Biochemist: This site on pyrrolidone-carboxylate peptidase 1 mixes greasy side chains, exposed backbone and charges of both signs. How does a minibinder satisfy all three?

The target is MKTVLITAFEPFDGEAINPSWESVRQLQNQQLSGAHIETRQLPCVFNTSLTCLYAAIDEIQPELVIAVGQAGGRPDITVERIAININDARIPDNQGNQPIDTPIVATGPAAYFSTLPIKAIVSGLQTAGVPASISQSAGTYICNHVMYGLLHHLALTYPKVRGGLVRGGFIHIPYLPEQAVKHPGTPSMALETITMALKIAINQALENSGDIAISGGMTH

The starting binder is SDEEIMSPQELKKVLRALERADGDGDDDDDDDDEAAFAAAFEANPGRNVITAQELRELLRALQQ

The two are predicted to dock like this:
């Protein structure tokens, strides 16, 4: 049976909750499109988040990994196209680290594209009535850090032991309404809508696992 | 080689271009940006890693 790993983050920056965990934890032990769903909550800590992620991947041996993070201020579910090899943190993480202008992987490539079928995911979400778009920047904080480190790890290590590619990427989600109350004028999305959106994203990723080879401006 | 590693300053230029492509522009810019991303992807079919040279080329395309 295929296994999907979906990750989320702990609360950070004074928030009592993280919408990524509140939504992702709803999916634990579910089956979608014949795949079993495993969920993990990552610390909002540079480097430690990746150590935890890599340990979870090794334990679970997933065919698909989607990391989910909060993007306060964005009205859409946003599917990240690209992760870049830089930490440039505007605030400290949950352990007081604030890397500025450092590489995520010192000798790593400049960037990675997501290996998710990002256009299919956005199209599926829009068809279901969920506001969604492709994002070209995951920022320079923990979310980009985790996306880059995930894609680097999958490219170098994991697919060799499974006989095929393990695909991965990052999805940003809006604040929940109870968070937006504390940030007047900020967009939000109901927990139930976000949870449905994540299920659609997983289904699209499982249905379009070959999509990278043909997508976009696509063909080779 | 040195072409595989970009300075933080250069990466931040890429970041700013990516952020403009995210939709502070309008719908007309979205078509040009999508063509730039498609060109970068087609240069290396079957892999998702982006070299420093490819990212510099993408930056130039996004700034035009």
């Amino acid at each position: 049976m295929k296994t999907v790993l979906i990750t989320a983050f702990e609360p950070f920056d004074g928030e009592a909750i993280n919408p990524s965990w509140e939504s992702v934890r709803q999916l634990q032990n579910q089956q979608l499109s014949g795949a079993h769903i495993e969920t993990r909550q990552l610390p909002c800590v540079f480097n430690t988040s990746l150590t935890c992620l890599y340990a979870a991947i090794d334990e679970i041996q997933p065919e698909l990994v989607i990391a989910v993070g909060q993007a306060g201020g964005r009205p859409d579910i946003t599917v990240e196209r690209i992760a870049i090899n830089i930490n440039d943190a505007r605030i400290p993480d949950n352990q007081g680290n604030q890397p500025i202008d450092t590489p995520i992987v010192a000798t790593g490539p400049a960037a990675y594209f997501s290996t998710l079928p990002i256009k299919a995911i956005v199209s599926g979400l829009q068809t279901a009535g969920v506001p969604a778009s492709i994002s070209q920047s995951a920022g320079t904080y923990i979310c980009n850090h985790v996306m880059y480190g995930l894609l680097h790890h999958l490219a170098l290590t994991y697919p060799k032991v499974r006989g095929g590619l393990v695909r991965g990427g990052f999805i940003h989600i809006p604040y929940l309404p109870e968070q937006a109350v504390k940030h007047p004028g900020t967009p939000s999305m109901a927990l139930e809508t976000i949870t449905m959106a994540l299920k659609i994203a997983i289904n699209q990723a499982l249905e379009n696992s070959g999509d990278i080879a043909i997508s976009g401006g696509m063909t080779h | 080689s040195d072409e595989e590693i970009m300075s933080p300053q250069e990466l931040k230029k890429v970041l700013r271009a990516l952020e403009r492509a995210d939709g502070d522009g309008d719908d007309d810019d979205d078509d040009d940006d999508e063509a730039a991303f498609a060109a970068a992807f087609e240069a290396n079919p079957g892999r998702n890693v982006i070299t420093a040279q490819e990212l510099r080329e993408l930056l130039r395309a996004l700034q035009q």

Structural biologist: We can compare swaps in the binder against the reference, the best design so far. All structures and effects are computed predictions, unconfirmed by experiment.

Biochemist: What about L to V at position 18, in helix 1? That leucine touches target I82, I84 and Q136.

Structural biologist: Predicted affinity decreases. Valine meets target Q136 and S137 but leaves both isoleucines, probably for lack of reach.

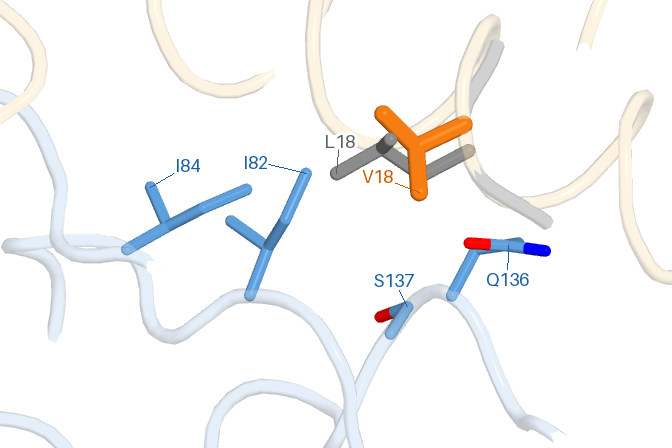
L to V at position 18 near target I82, I84 and Q136, with the old side chain gray, the new orange and the target blue. Each close-up shows one of several predicted models, with close polar atoms joined by dashes; the text counts only contacts that most of the models share.

Biochemist: And N to L at position 48? This loop asparagine touches target F113 and T115, hydrogen-bonding to F113's backbone.

Structural biologist: Predicted affinity decreases sharply. Leucine keeps the backbone pairing but cannot make the side-chain hydrogen bond, a likely cause. Binder I50 also loses its bond to target A110.

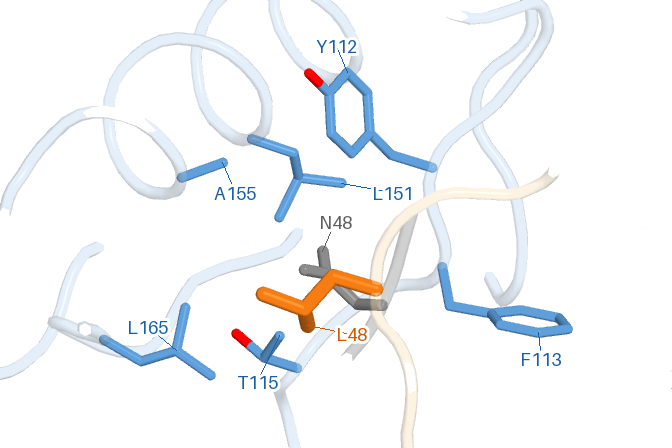
N to L at position 48, beside target Y112, F113 and T115.

Biochemist: E to G at position 54, in helix 3? The glutamate has no lasting target contact.

Structural biologist: Predicted affinity increases, making this the reference. Glycine makes no contact either, so the interface offers no explanation.

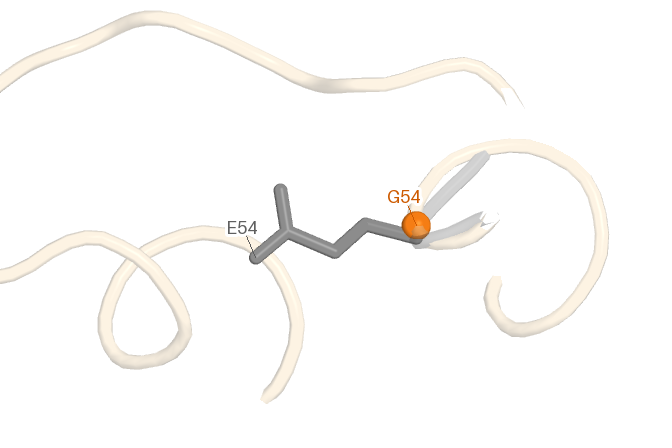
E to G at position 54, with no target residue close enough to show.

Biochemist: Take E to G at position 19, I to V at 50, A to S at 52 and L to R at 58. I50 lies against target I82 and A111 through F113, pairing with the backbone of A110 and A111; the others only graze the target.

Structural biologist: There is a large decrease in predicted affinity, and no reliable placement of the binder. Trimming I50 or destabilizing the helices could be responsible.

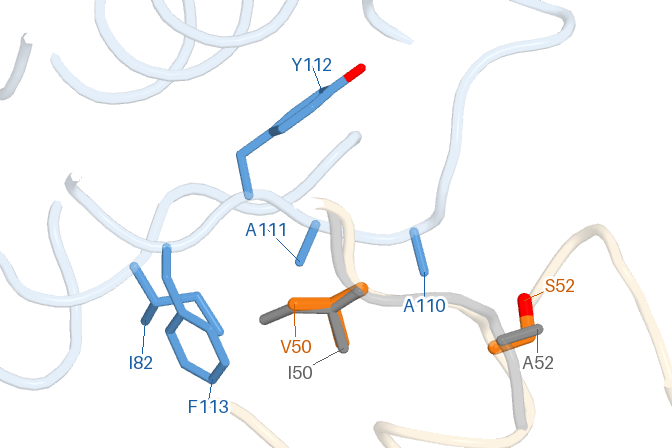
I to V at position 50 and A to S at 52, near target I82, A110 and F113.

Biochemist: K to M at position 12, with A to L at 52? K12 touches target I86 and forms salt bridges with D88 and D101; A52 brushes target A110.

Structural biologist: Predicted affinity decreases steeply, and the binding mode becomes uncertain. Methionine cannot form salt bridges, though bulk at 52 might also hurt.

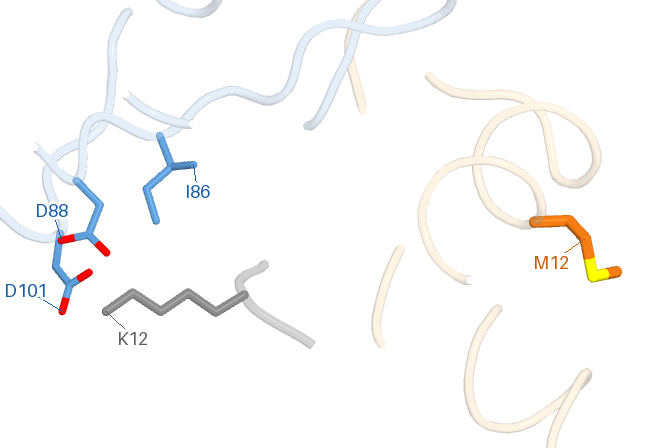
K to M at position 12, overlaid on the reference pose near target I86, D88 and D101.

Biochemist: L to Y at position 11, and D to N at 22? L11 contacts target I84 and I86; D22 hydrogen-bonds to target S135 and the backbone of Q136 and S137.

Structural biologist: The pair increases predicted affinity and becomes the reference. Tyrosine adds target N85 and A110, hydrogen-bonding to A110's backbone, while asparagine keeps the S135 and Q136 bonds. The ring's reach may help, but neither swap is isolated.

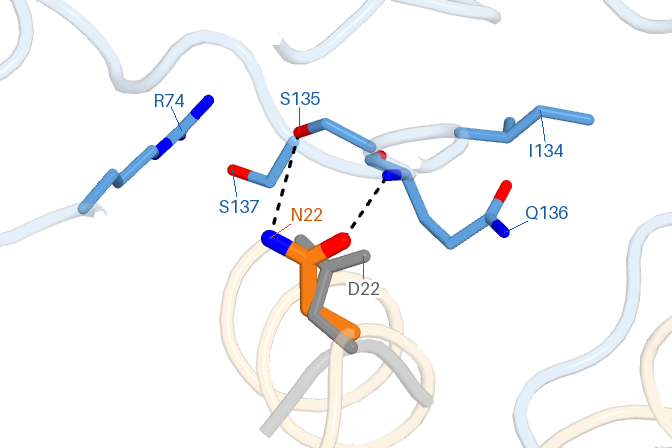
D to N at position 22, beside target S135, Q136 and S137.

Biochemist: D to A at position 32 and A to L at 40, both in helix 2? Only A40 touches the target, at F113.

Structural biologist: Predicted affinity holds about steady, so the reference stays. Leucine meets the same ring, apparently gaining little from its size.

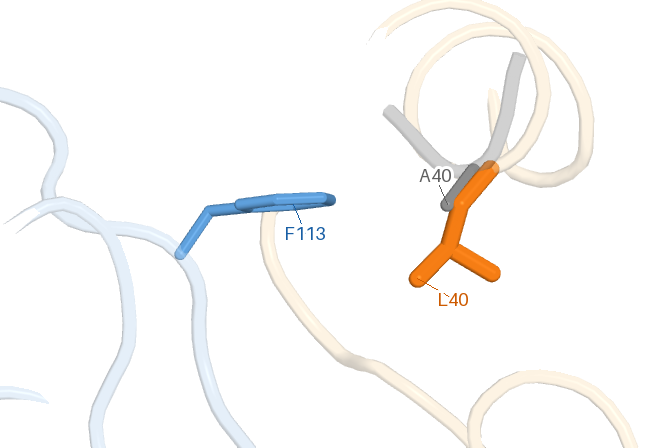
A to L at position 40, beside target F113.

Biochemist: Consider L to R at position 15, D to Q at 30, A to G at 40 and F to R at 41. L15 touches target T140, A40 and F41 touch target F113, and D30 is free.

Structural biologist: This design decreases predicted affinity. R15 gains a salt bridge with target D88 but approaches positively charged R90, and G40 hardly reaches F113. Repulsion or poorer cover of that ring could contribute.

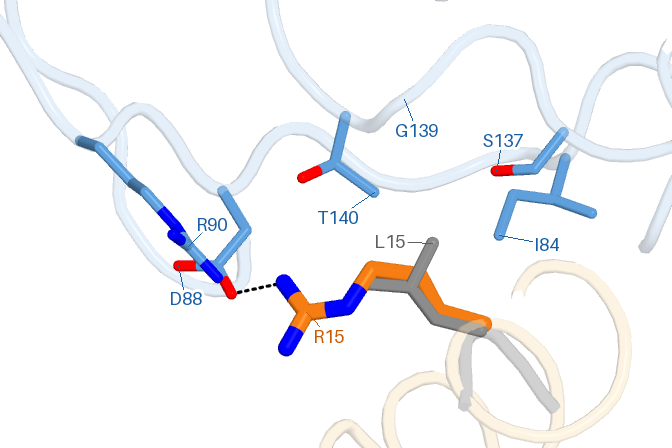
L to R at position 15, near target D88, R90 and T140.

Biochemist: L to V at position 15, against target T140, plus D to G at the free position 30?

Structural biologist: Predicted affinity is essentially unchanged, and neither is kept. Valine still reaches T140, so a smaller nonpolar group seems sufficient.

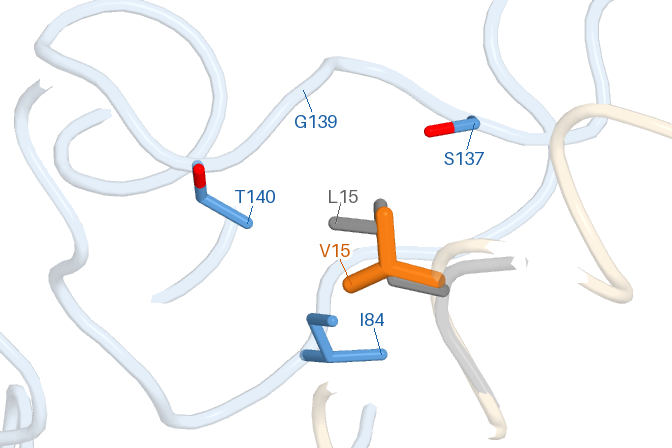
L to V at position 15, near target I84 and T140.

Biochemist: P to E at position 8, L to M at 18, I to E at 50 and A to E at 52? On the target, P8 touches D101, L18 touches I82 and Q136, I50 sits against I82, A111 and F113, and A52 skims A110.

Structural biologist: Predicted affinity decreases greatly, leaving no trustworthy pose. Charge in I50's greasy niche is one suspect, and acid beside target D101 another.

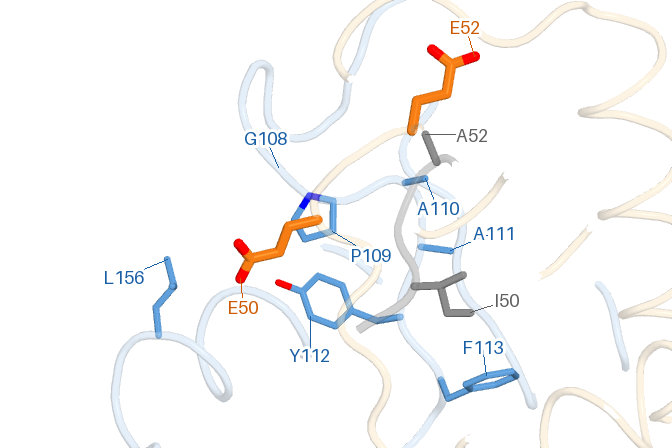
I to E at position 50 and A to E at 52, overlaid on the reference pose near target A110, A111 and F113.

Biochemist: Y to L at position 11, K to A at 12, D to A at 30 and F to Y at 37? Y11 spans target I84 through I86 and A110, K12 pairs with target D101, F37 touches target R81 and Q136, and D30 is free.

Structural biologist: A large decrease in predicted affinity follows. L11 retains only target I86, and the salt bridge disappears. Those losses probably outweigh Y37's new hydrogen bond to target Q136.

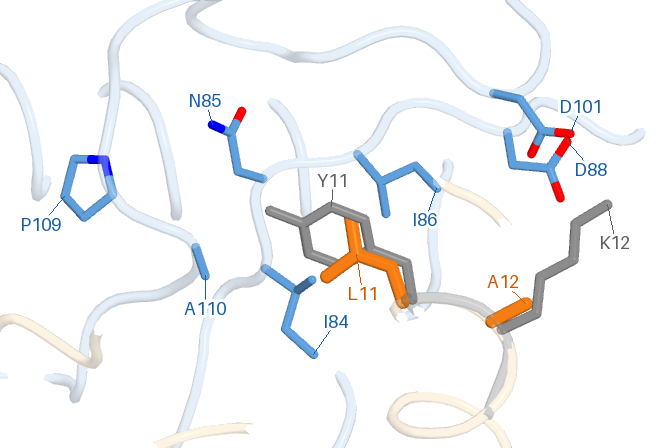
Y to L at position 11 and K to A at 12, near target I86, D101 and A110.

Biochemist: D to T at position 33, which has no stable contact?

Structural biologist: Predicted affinity scarcely moves, so the reference stands. Threonine reaches target Q136, seemingly to little effect.

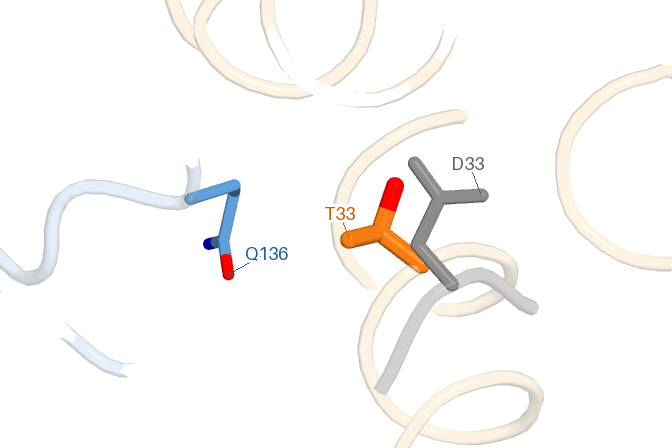
D to T at position 33, beside target Q136.

Biochemist: G to R at position 25, D to L at 30, and D to A at both 31 and 32? None holds a target contact.

Structural biologist: Together they increase predicted affinity, giving a new reference. The new residues make no steady contacts, though binder F37 gains target F113. Thinning the crowded aspartates may stabilize helix 2.

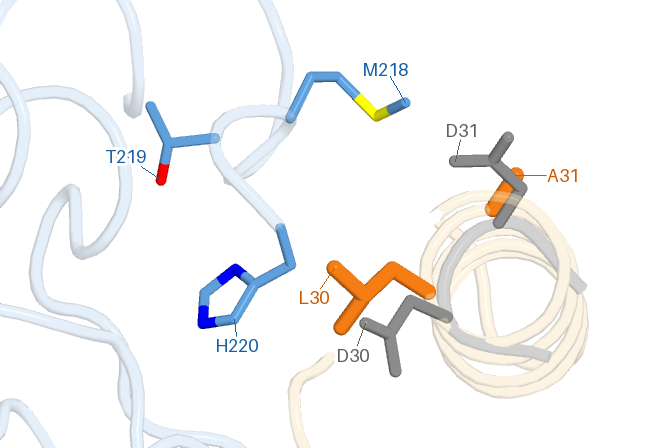
D to L at position 30 and D to A at 31, near target M218, T219 and H220.

Biochemist: L to Q at position 15 and N to L at 22? L15 touches target T140; N22 hydrogen-bonds to target S135 and Q136.

Structural biologist: Predicted affinity decreases. Q15 adds a hydrogen bond to target S137, but L22 forfeits both of asparagine's, plausibly the greater cost.

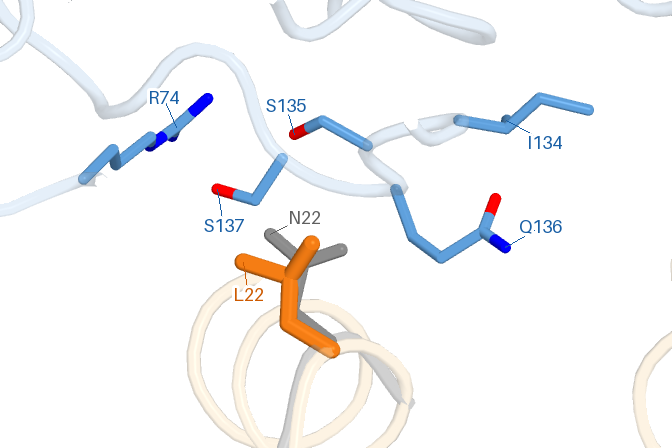
N to L at position 22, beside target S135 and Q136.

Biochemist: N to R at position 22, E to D at 34, V to A at 49 and A to N at 52? On the target, N22 bonds to S135 and Q136, E34 pairs with R81 and K119, V49 touches P109 and Y112, and A52 grazes A110.

Structural biologist: Here predicted affinity decreases. R22 loses the hydrogen bonds and nears target R74, like charge to like. The others keep their partners, which suggests position 22 without proving it.

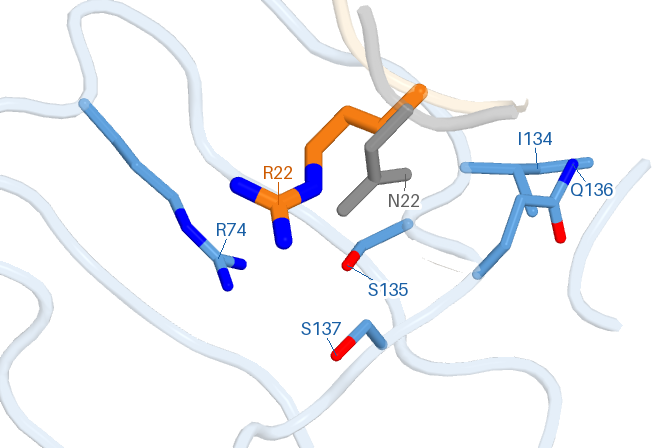
N to R at position 22, near target R74, S135 and Q136.

Biochemist: Which design comes out best?

Structural biologist: The one carrying Y11, N22, R25, L30, A31, A32 and G54. Its predicted affinity is far above the start's, with a confidently modelled interface.

Its sequence is SDEEIMSPQEYKKVLRALERANGDRDDDDLAADEAAFAAAFEANPGRNVITAQGLRELLRALQQ

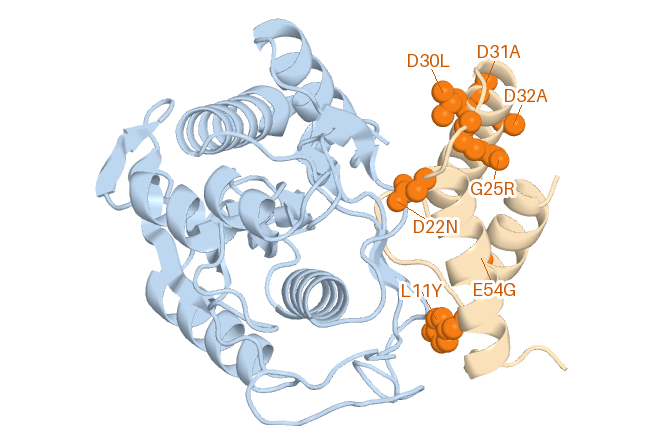
The final complex, with the target pale blue, the binder pale orange and changed side chains as orange spheres.

Biochemist: So what does this target want?

Structural biologist: The predictions favor binder L18 and I50 against target I82, with N48 and I50 hydrogen-bonding to the target backbone around A110 through F113. They also favor tyrosine at 11, lysine at 12 facing target D101, and a compact hydrogen-bonding side chain at 22, though that evidence comes from combined swaps. The best design keeps a nonpolar residue at 15, aromatics at 37 and 41 on target F113, and an acid at 34 for target R81 and K119, with fewer aspartates in helix 2. The predictions argue against valine at 18 and leucine at 48 and, less certainly, against charge at 50 or arginine near target R74 and R90.